# Substitutions in a minibinder against pilin

The target was pilin from Pseudomonadota.

Target sequence: MKHPLTLALAFVSLSSAIAMADATVQIVNQSGWELHEIYFSPASQDNWGEDHLGEDVLEQGDSLTLTGVESGNWDIRLVDEDGDECTLEDVHITESEQWVVTEDDLLGCQAATD

Starting binder sequence: MSARERELVVDTIRRQPPGAEDIEPVLVDDRRDYRSYRFSGILRRRLVRGLLLLYKDGDVDFLGYIILR

In silico complex, binder last:
């Protein structure tokens, strides 16, 4: 069962329905490089799952919107046009966010990913 | 993909952001616990592509989307 007991535990008057909306994360590519693969997976999961881009490319200025993001820790993997990888593990997410990936962020992450 | 499964998948995608129309799902993986669908759709003349998981127990995870030029 993927659903928690939260509905039965909805407190209060519940207003409740709106409070259960999952977060979204928008990854905006402002790095100057094409992103060819993007993986986003719960940190508890042993595999990356499906590449969100498939055969598409996230070009400069484009964004990917990740949905259904439950509060918790997540792993992210970006692969650019040269095959260079940026991996961030155990990223704590509790609310909807926008992540603007700059060139410095991407290259710094890639240098730290080995 | 059965007509019922297609209806469920399309209805789920239609209700999600960004509210794309003309949804066309394509099965791209069939695992023990779930099937993975990519989809295309149209929003104000722009192409939308995205990813959705349909679990064998009936749960659906809408994972995300991109809007192309």
């Amino acid at each position: 069962m993927k659903h928690p007991l939260t509905l039965a535990l909805a407190f209060v008057s519940l207003s409740s329905a709106i409070a259960m909306a999952d977060a979204t994360v928008q990854i905006v590519n402002q790095s100057g490089w094409e992103l060819h693969e993007i993986y986003f997976s719960p940190a508890s999961q042993d595999n990356w799952g499906e590449d969100h881009l498939g055969e598409d490319v996230l070009e400069q200025g484009d964004s990917l919107t990740l949905t259904g993001v439950e509060s918790g820790n997540w792993d992210i993997r970006l692969v650019d046009e040269d095959g260079d990888e940026c991996t961030l593990e155990d990223v704590h997410i509790t609310e909807s966010e926008q992540w603007v990936v700059t060139e410095d962020d991407l290259l710094g992450c890639q240098a730290a990913t080995d | 993909m059965s007509a019922r499964e297609r209806e469920l998948v399309v209805d789920t995608i239609r209700r999600q952001p960004p509210g794309a129309e003309d949804i066309e799902p394509v099965l791209v993986d069939d695992r023990r616990d779930y099937r993975s669908y990519r989809f295309s759709g149209i929003l104000r003349r722009r192409l939308v592509r995205g990813l959705l998981l349909l679990y064998k127990d009936g749960d659906v995870d809408f994972l995300g989307y991109i809007i192309l030029r």

All the structures and effects on binding described here were predicted by computer, and none was measured at the bench.

## Round 1: L53Y/D61L/F62A

The triple substitution L53Y/D61L/F62A scored above the starting design. Binder positions 53 and 61, on the third and fourth strands, had made no lasting contact. Now Y53 hydrogen-bonded to the target's H52 and F40 backbone, and L61 lay against its P42, E70 and W74. A62 gave up the phenylalanine's hold on target T67, and the binder shifted. Covering nonpolar surface may have helped, though no single substitution could be credited. This became the working design.

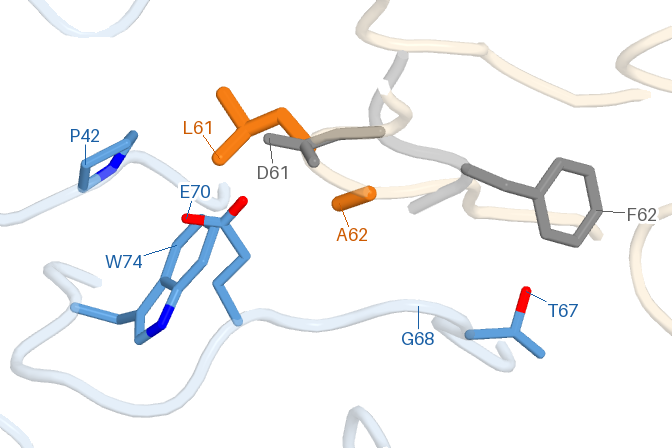
D61L and F62A near target P42, T67 and W74, with the old binder laid onto the new pose, old side chains in gray, new ones in orange and target residues in blue. Here and below, any dashes link polar atoms that lie close in one sampled model; a bond that most other predictions lack is treated as absent in the text.

## Round 2: A62R

A62R scored far below the working design. The alanine had sat at the fringe of target T67, G68 and W74, and with arginine the binder could not be placed reliably. A long, charged side chain probably suited this partly nonpolar spot poorly, and the alanine stayed.

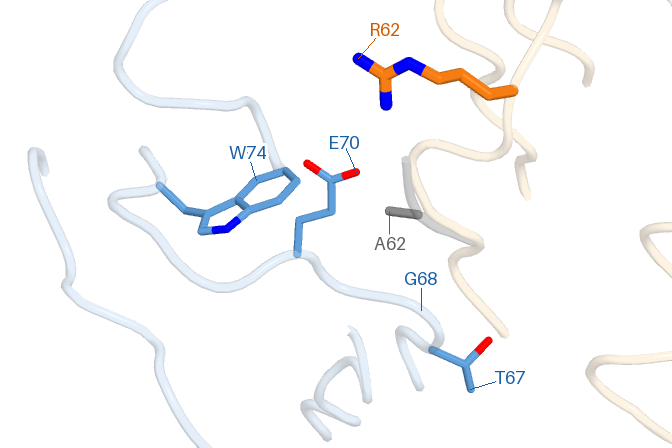
A62R laid onto the earlier pose, beside target T67, G68, E70 and W74.

## Round 3: Y65W

With Y65W, on the fourth strand, the binder scored far below the working design. Tyrosine had rested against target T65 and shared a backbone hydrogen bond with it, as paired strands do. Tryptophan did both as well, so the contacts did not explain the drop.

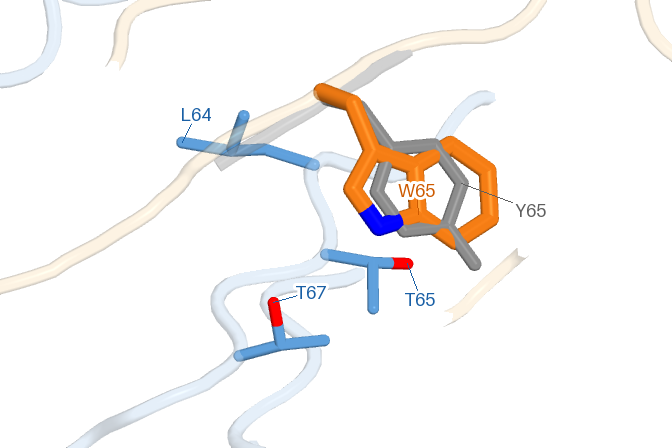
Y65W with target L64, T65 and T67.

## Round 4: Y65R

Y65R also scored far below the working design. Where tyrosine had paired with target T65, the prediction no longer settled on a trustworthy arrangement. Arginine and tryptophan offer the same backbone groups as tyrosine, which suggested that the shape of the side chain mattered too. Y65 remained.

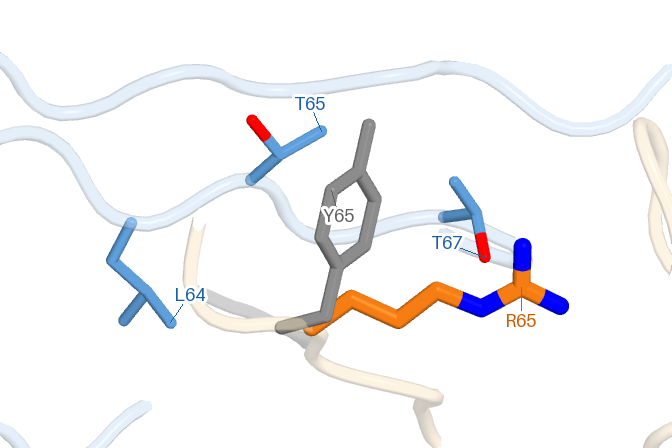
Y65R beside target L64, T65 and T67.

## Round 5: R38N

On the second strand, R38N scored far below the working design and was dropped. Arginine had formed a salt bridge with target E50 and hydrogen bonds to the backbone of target D51 and H52. With asparagine, the binder's placement became uncertain. The shorter, neutral side chain presumably could not serve this acidic loop as arginine had.

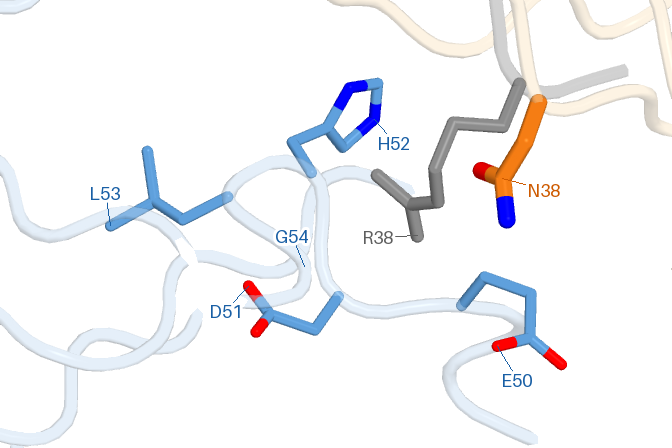
R38N and the target stretch from E50 to G54.

## Round 6: P17I

P17I, in a binder loop, scored above the working design and was carried forward. Proline had leaned on target T67, whereas isoleucine found no consistent partner. Elsewhere, binder Q16 gained a hydrogen bond to the target's G68 backbone and binder Y53 settled against its G49 and E50, while E50 lost its contact with binder V28 and its salt bridge with R38. The benefit may have been indirect, through a loop freed of proline's constraint.

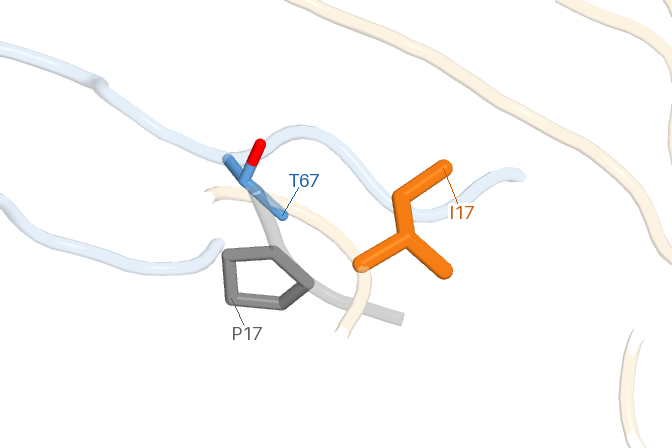
P17I near target T67.

## Round 7: L68V

L68V scored about level with the working design. Near the binder's C-terminus, leucine had rested on target D56, which the shorter valine only grazed, and binder Y53 eased away from target G49 and E50. Those contacts seemed to matter little. The substitution was not kept.

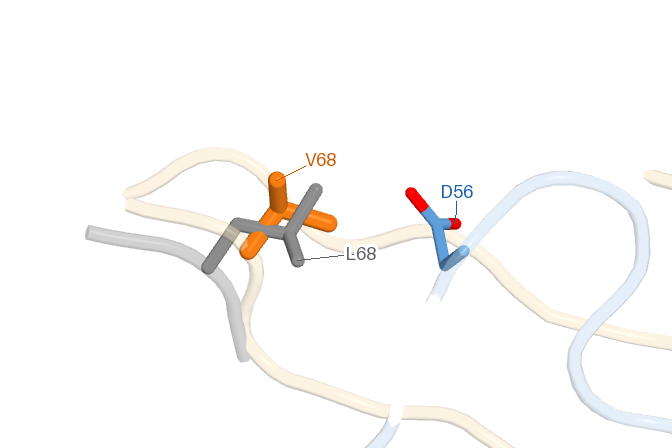
L68V next to target D56.

## Round 8: V28Y

The first-strand substitution V28Y scored below the working design. Valine had no persistent target contact at this stage, while tyrosine lay against target E50. The added contact did not account for the decline, although a large ring might have crowded the acidic loop. Valine was retained.

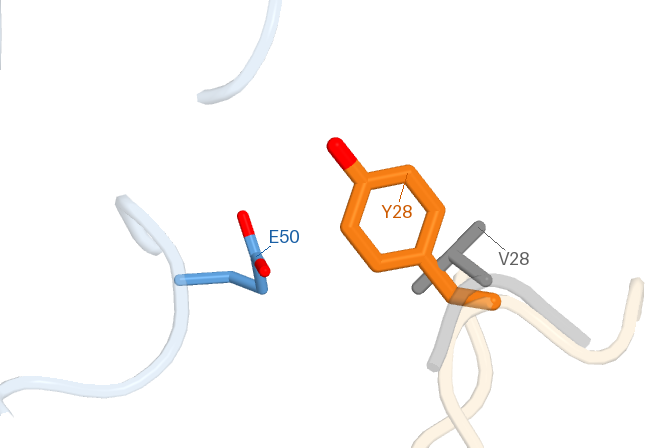
V28Y with target E50.

## Round 9: S36V

S36V scored above the working design and took its place. Serine and valine alike only brushed target E50, but binder V28 and R38 regained their packing and salt bridge with it. Binder Y55 gained a hydrogen bond to target E70, while Y53 let go of target G49 and E50. Valine favors strands, so it may have steadied the second strand, which also carried R38.

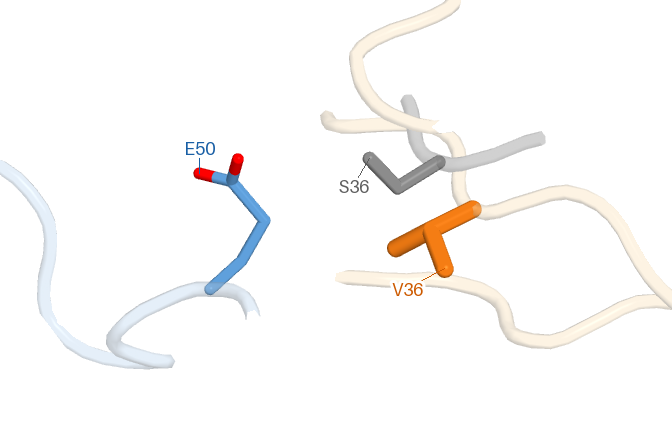
S36V beside target E50.

## Round 10: R38H

R38H scored far below the new working design. The salt bridge to target E50 and the hydrogen bond to the target's D51 backbone disappeared, with nothing stable in their place. Histidine is shorter than arginine and mostly uncharged, so it likely lacked both reach and attraction.

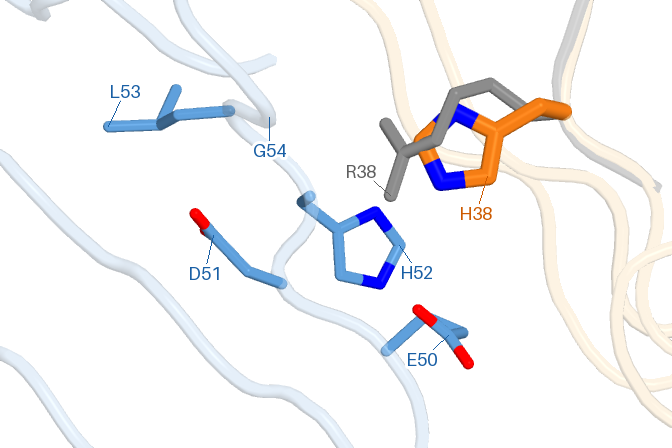
R38H with target E50, D51 and H52.

## Round 11: L61R

The L61R variant scored roughly even with the working design and was not adopted. Leucine had touched target P42, E70 and W74 and made a backbone hydrogen bond with E70. Arginine kept the P42 contact and hydrogen-bonded to target Q45, while several neighboring contacts rearranged. Its long aliphatic stem and new polar bond perhaps offset the losses.

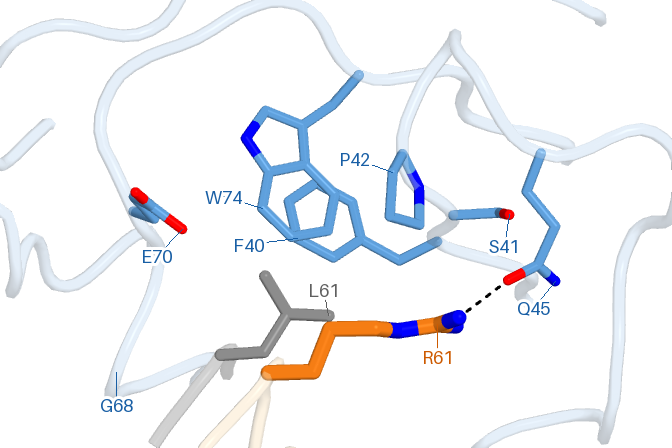
L61R among target P42, Q45, E70 and W74.

## Round 12: A62L

A62L scored on a par with the working design. Alanine by now sat against target V69 and W74, and leucine reached the target's F40, H52, L66 and W74. However, the binder lost R38's salt bridge and R31's hydrogen bond to target N47, which may have cancelled any gain from broader packing. Alanine stayed.

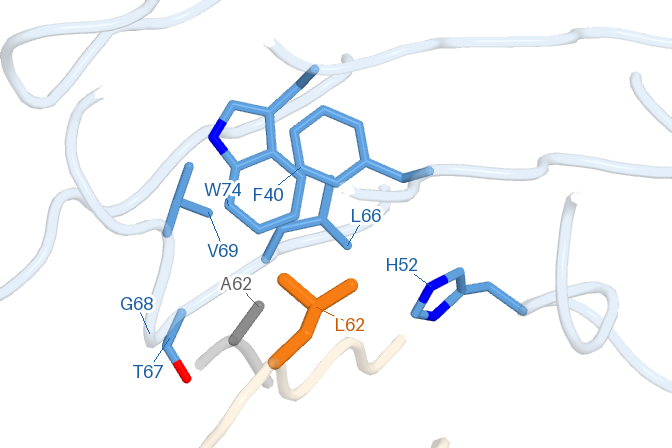
A62L among target F40, H52, L66, V69 and W74.

## Round 13: R31E/A62I/L68N

Together, R31E/A62I/L68N scored far below the working design. In a binder loop, R31 had hydrogen-bonded to target Q45 and N47, and glutamate held neither. I62 nestled against target F40 and W74, while N68 only skimmed target D56. Reversing a charge near an acidic surface was a plausible cost, but the three effects could not be separated.

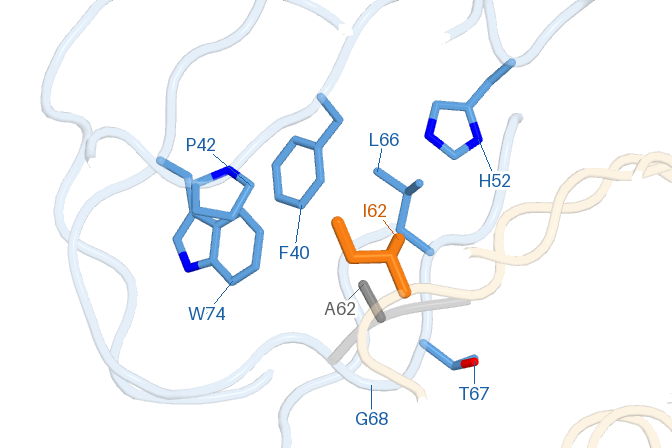
A62I with target F40 and W74.

## Round 14: R31T

R31T on its own scored below the working design. Threonine lost the hydrogen bonds to target Q45 and N47, and the links from binder R38 to target E50 and from binder Y55 to target E70 also weakened. Arginine's reach appeared to help seat the binder, and it was kept.

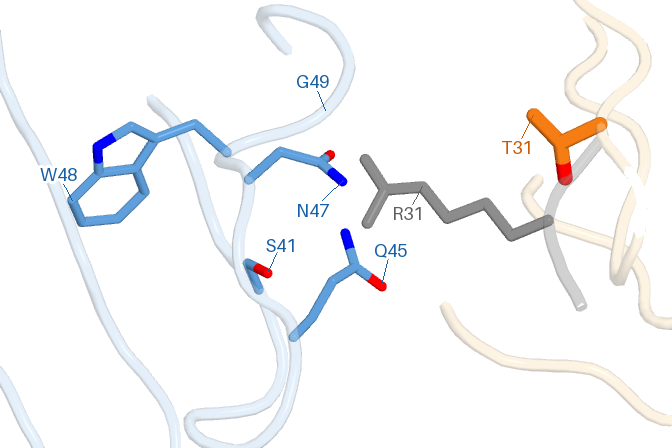
R31T near target Q45 and N47.

## Round 15: L61N

With L61N, the design scored below the working one. Asparagine made only glancing contact with target G68, giving up leucine's packing against target P42, E70 and W74 and its backbone bond to E70. A short polar amide was probably a poor cover for the proline and tryptophan rings.

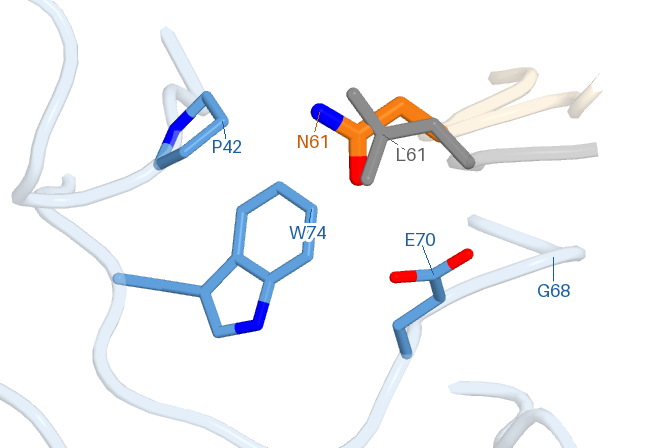
L61N with target P42, G68, E70 and W74.

## Round 16: L61F

L61F scored far below the working design. Phenylalanine held on to target P42 alone, and binder Y55 also lost its grip on target E70. Being nonpolar was evidently not enough: the rigid ring may have fitted badly where the more flexible leucine and arginine could adapt.

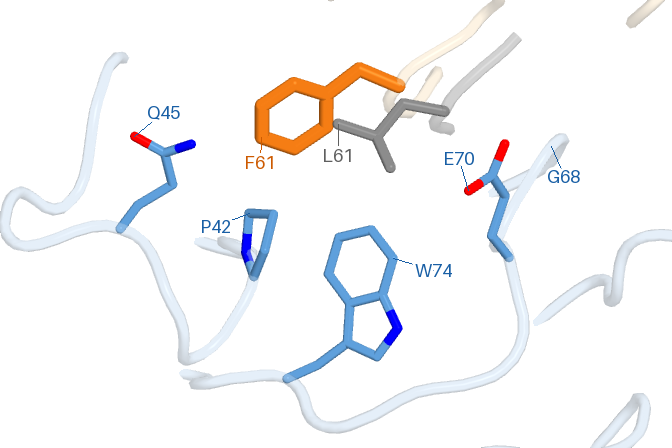
L61F beside target P42, E70 and W74.

## Round 17: R38F

The R38F variant scored below the working design. Phenylalanine has neither a charge nor a side-chain hydrogen-bond donor, and it replaced none of arginine's bonds to target E50 and D51. The contacts left open why it cost less than asparagine or histidine had.

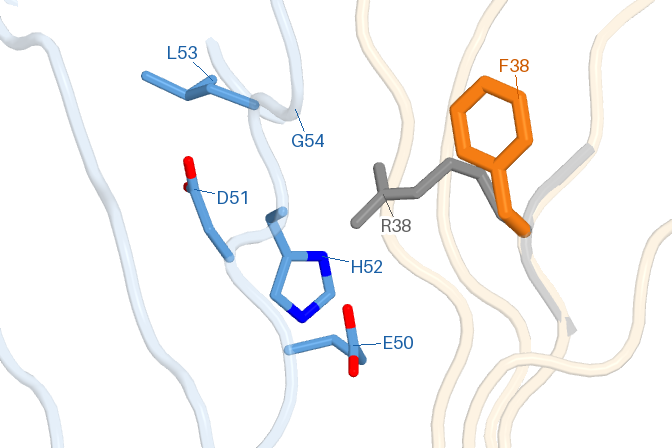
R38F and target residues E50 through G54.

## Round 18: R31A/Y55Q/L61V

R31A/Y55Q/L61V scored below the working design. A31 no longer reached target Q45 or N47, Q55 lost tyrosine's hydrogen bond and packing with target E70, and V61 retained only target P42. Each smaller side chain surrendered contacts, so any of them could have contributed.

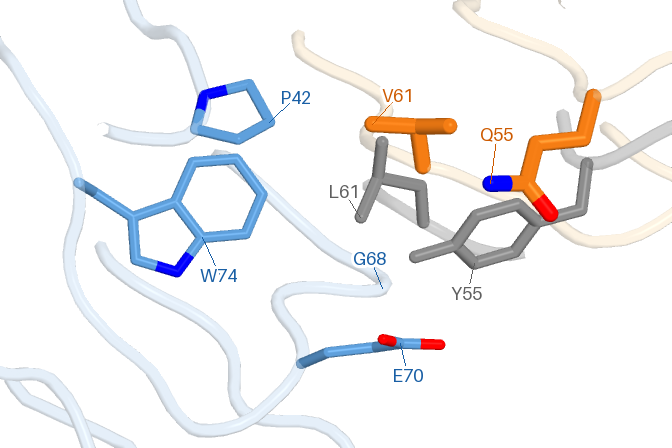
L61V and Y55Q near target P42, G68, E70 and W74.

## Round 19: Q16R/V28I/R31T

The combination Q16R/V28I/R31T scored far below the working design. In the binder's helix, Q16 had hydrogen-bonded to target T67, whereas arginine merely brushed the target's D22, T67 and G68. I28 preserved the contact with target E50, and T31 again lost target Q45 and N47. Since R31T alone had cost less, one or both of its companions probably added to the damage.

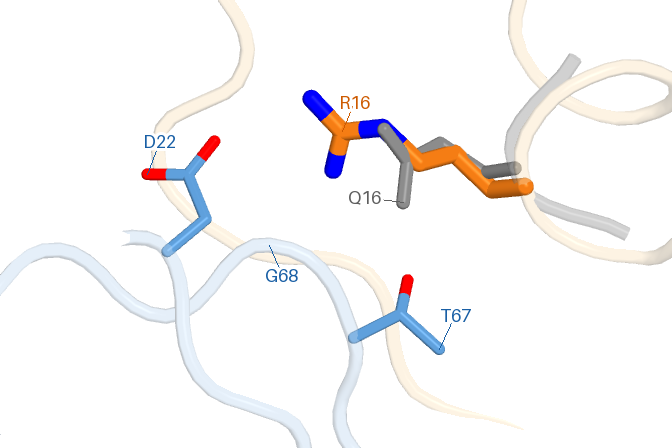
Q16R with target D22, T67 and G68.

## The best design and what the target wanted

The best design overall was the one from round 9, carrying P17I/S36V/L53Y/D61L/F62A. It scored far above the start, and its interface was predicted with confidence.

Final sequence: MSARERELVVDTIRRQIPGAEDIEPVLVDDRRDYRVYRFSGILRRRLVRGLLYLYKDGDVLALGYIILR

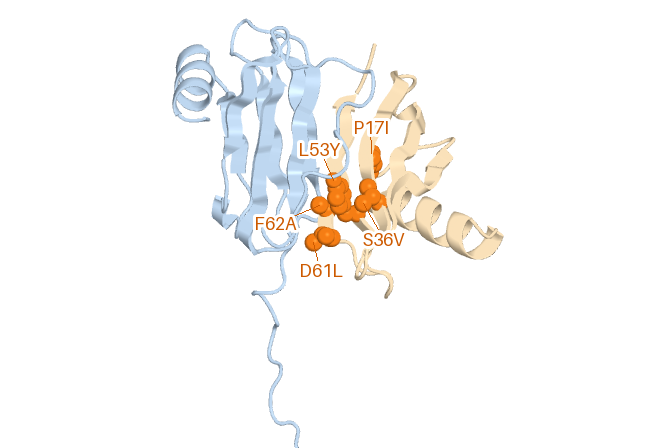
The whole final complex, with the target in pale blue, the binder in pale orange and side chains that differ from the start as orange spheres.

The predictions favored a binder whose fourth strand paired with the target, through backbone bonds from L63 and Y65 to target T67 and T65, with I66 against the target's L53, D56 and L64. On that strand they preferred tyrosine at 65 and leucine at 61, over target P42 and W74, although arginine at 61 did about as well. Alanine or leucine served at 62, and leucine or valine at loop position 68.

Around this core, they favored long hydrogen-bond donors: arginine at binder position 38 for target E50 and D51, and arginine at 31 for target Q45 and N47. Binder R49 and Y55 met target D56 and E70, though neither was varied alone. Isoleucine at 17 and valine at 36 improved predicted binding with little direct contact.

The binder choices to avoid, by these predictions, were arginine at 62, tryptophan or arginine at 65, asparagine or phenylalanine at 61, tyrosine at 28, and giving up the arginine at either 31 or 38.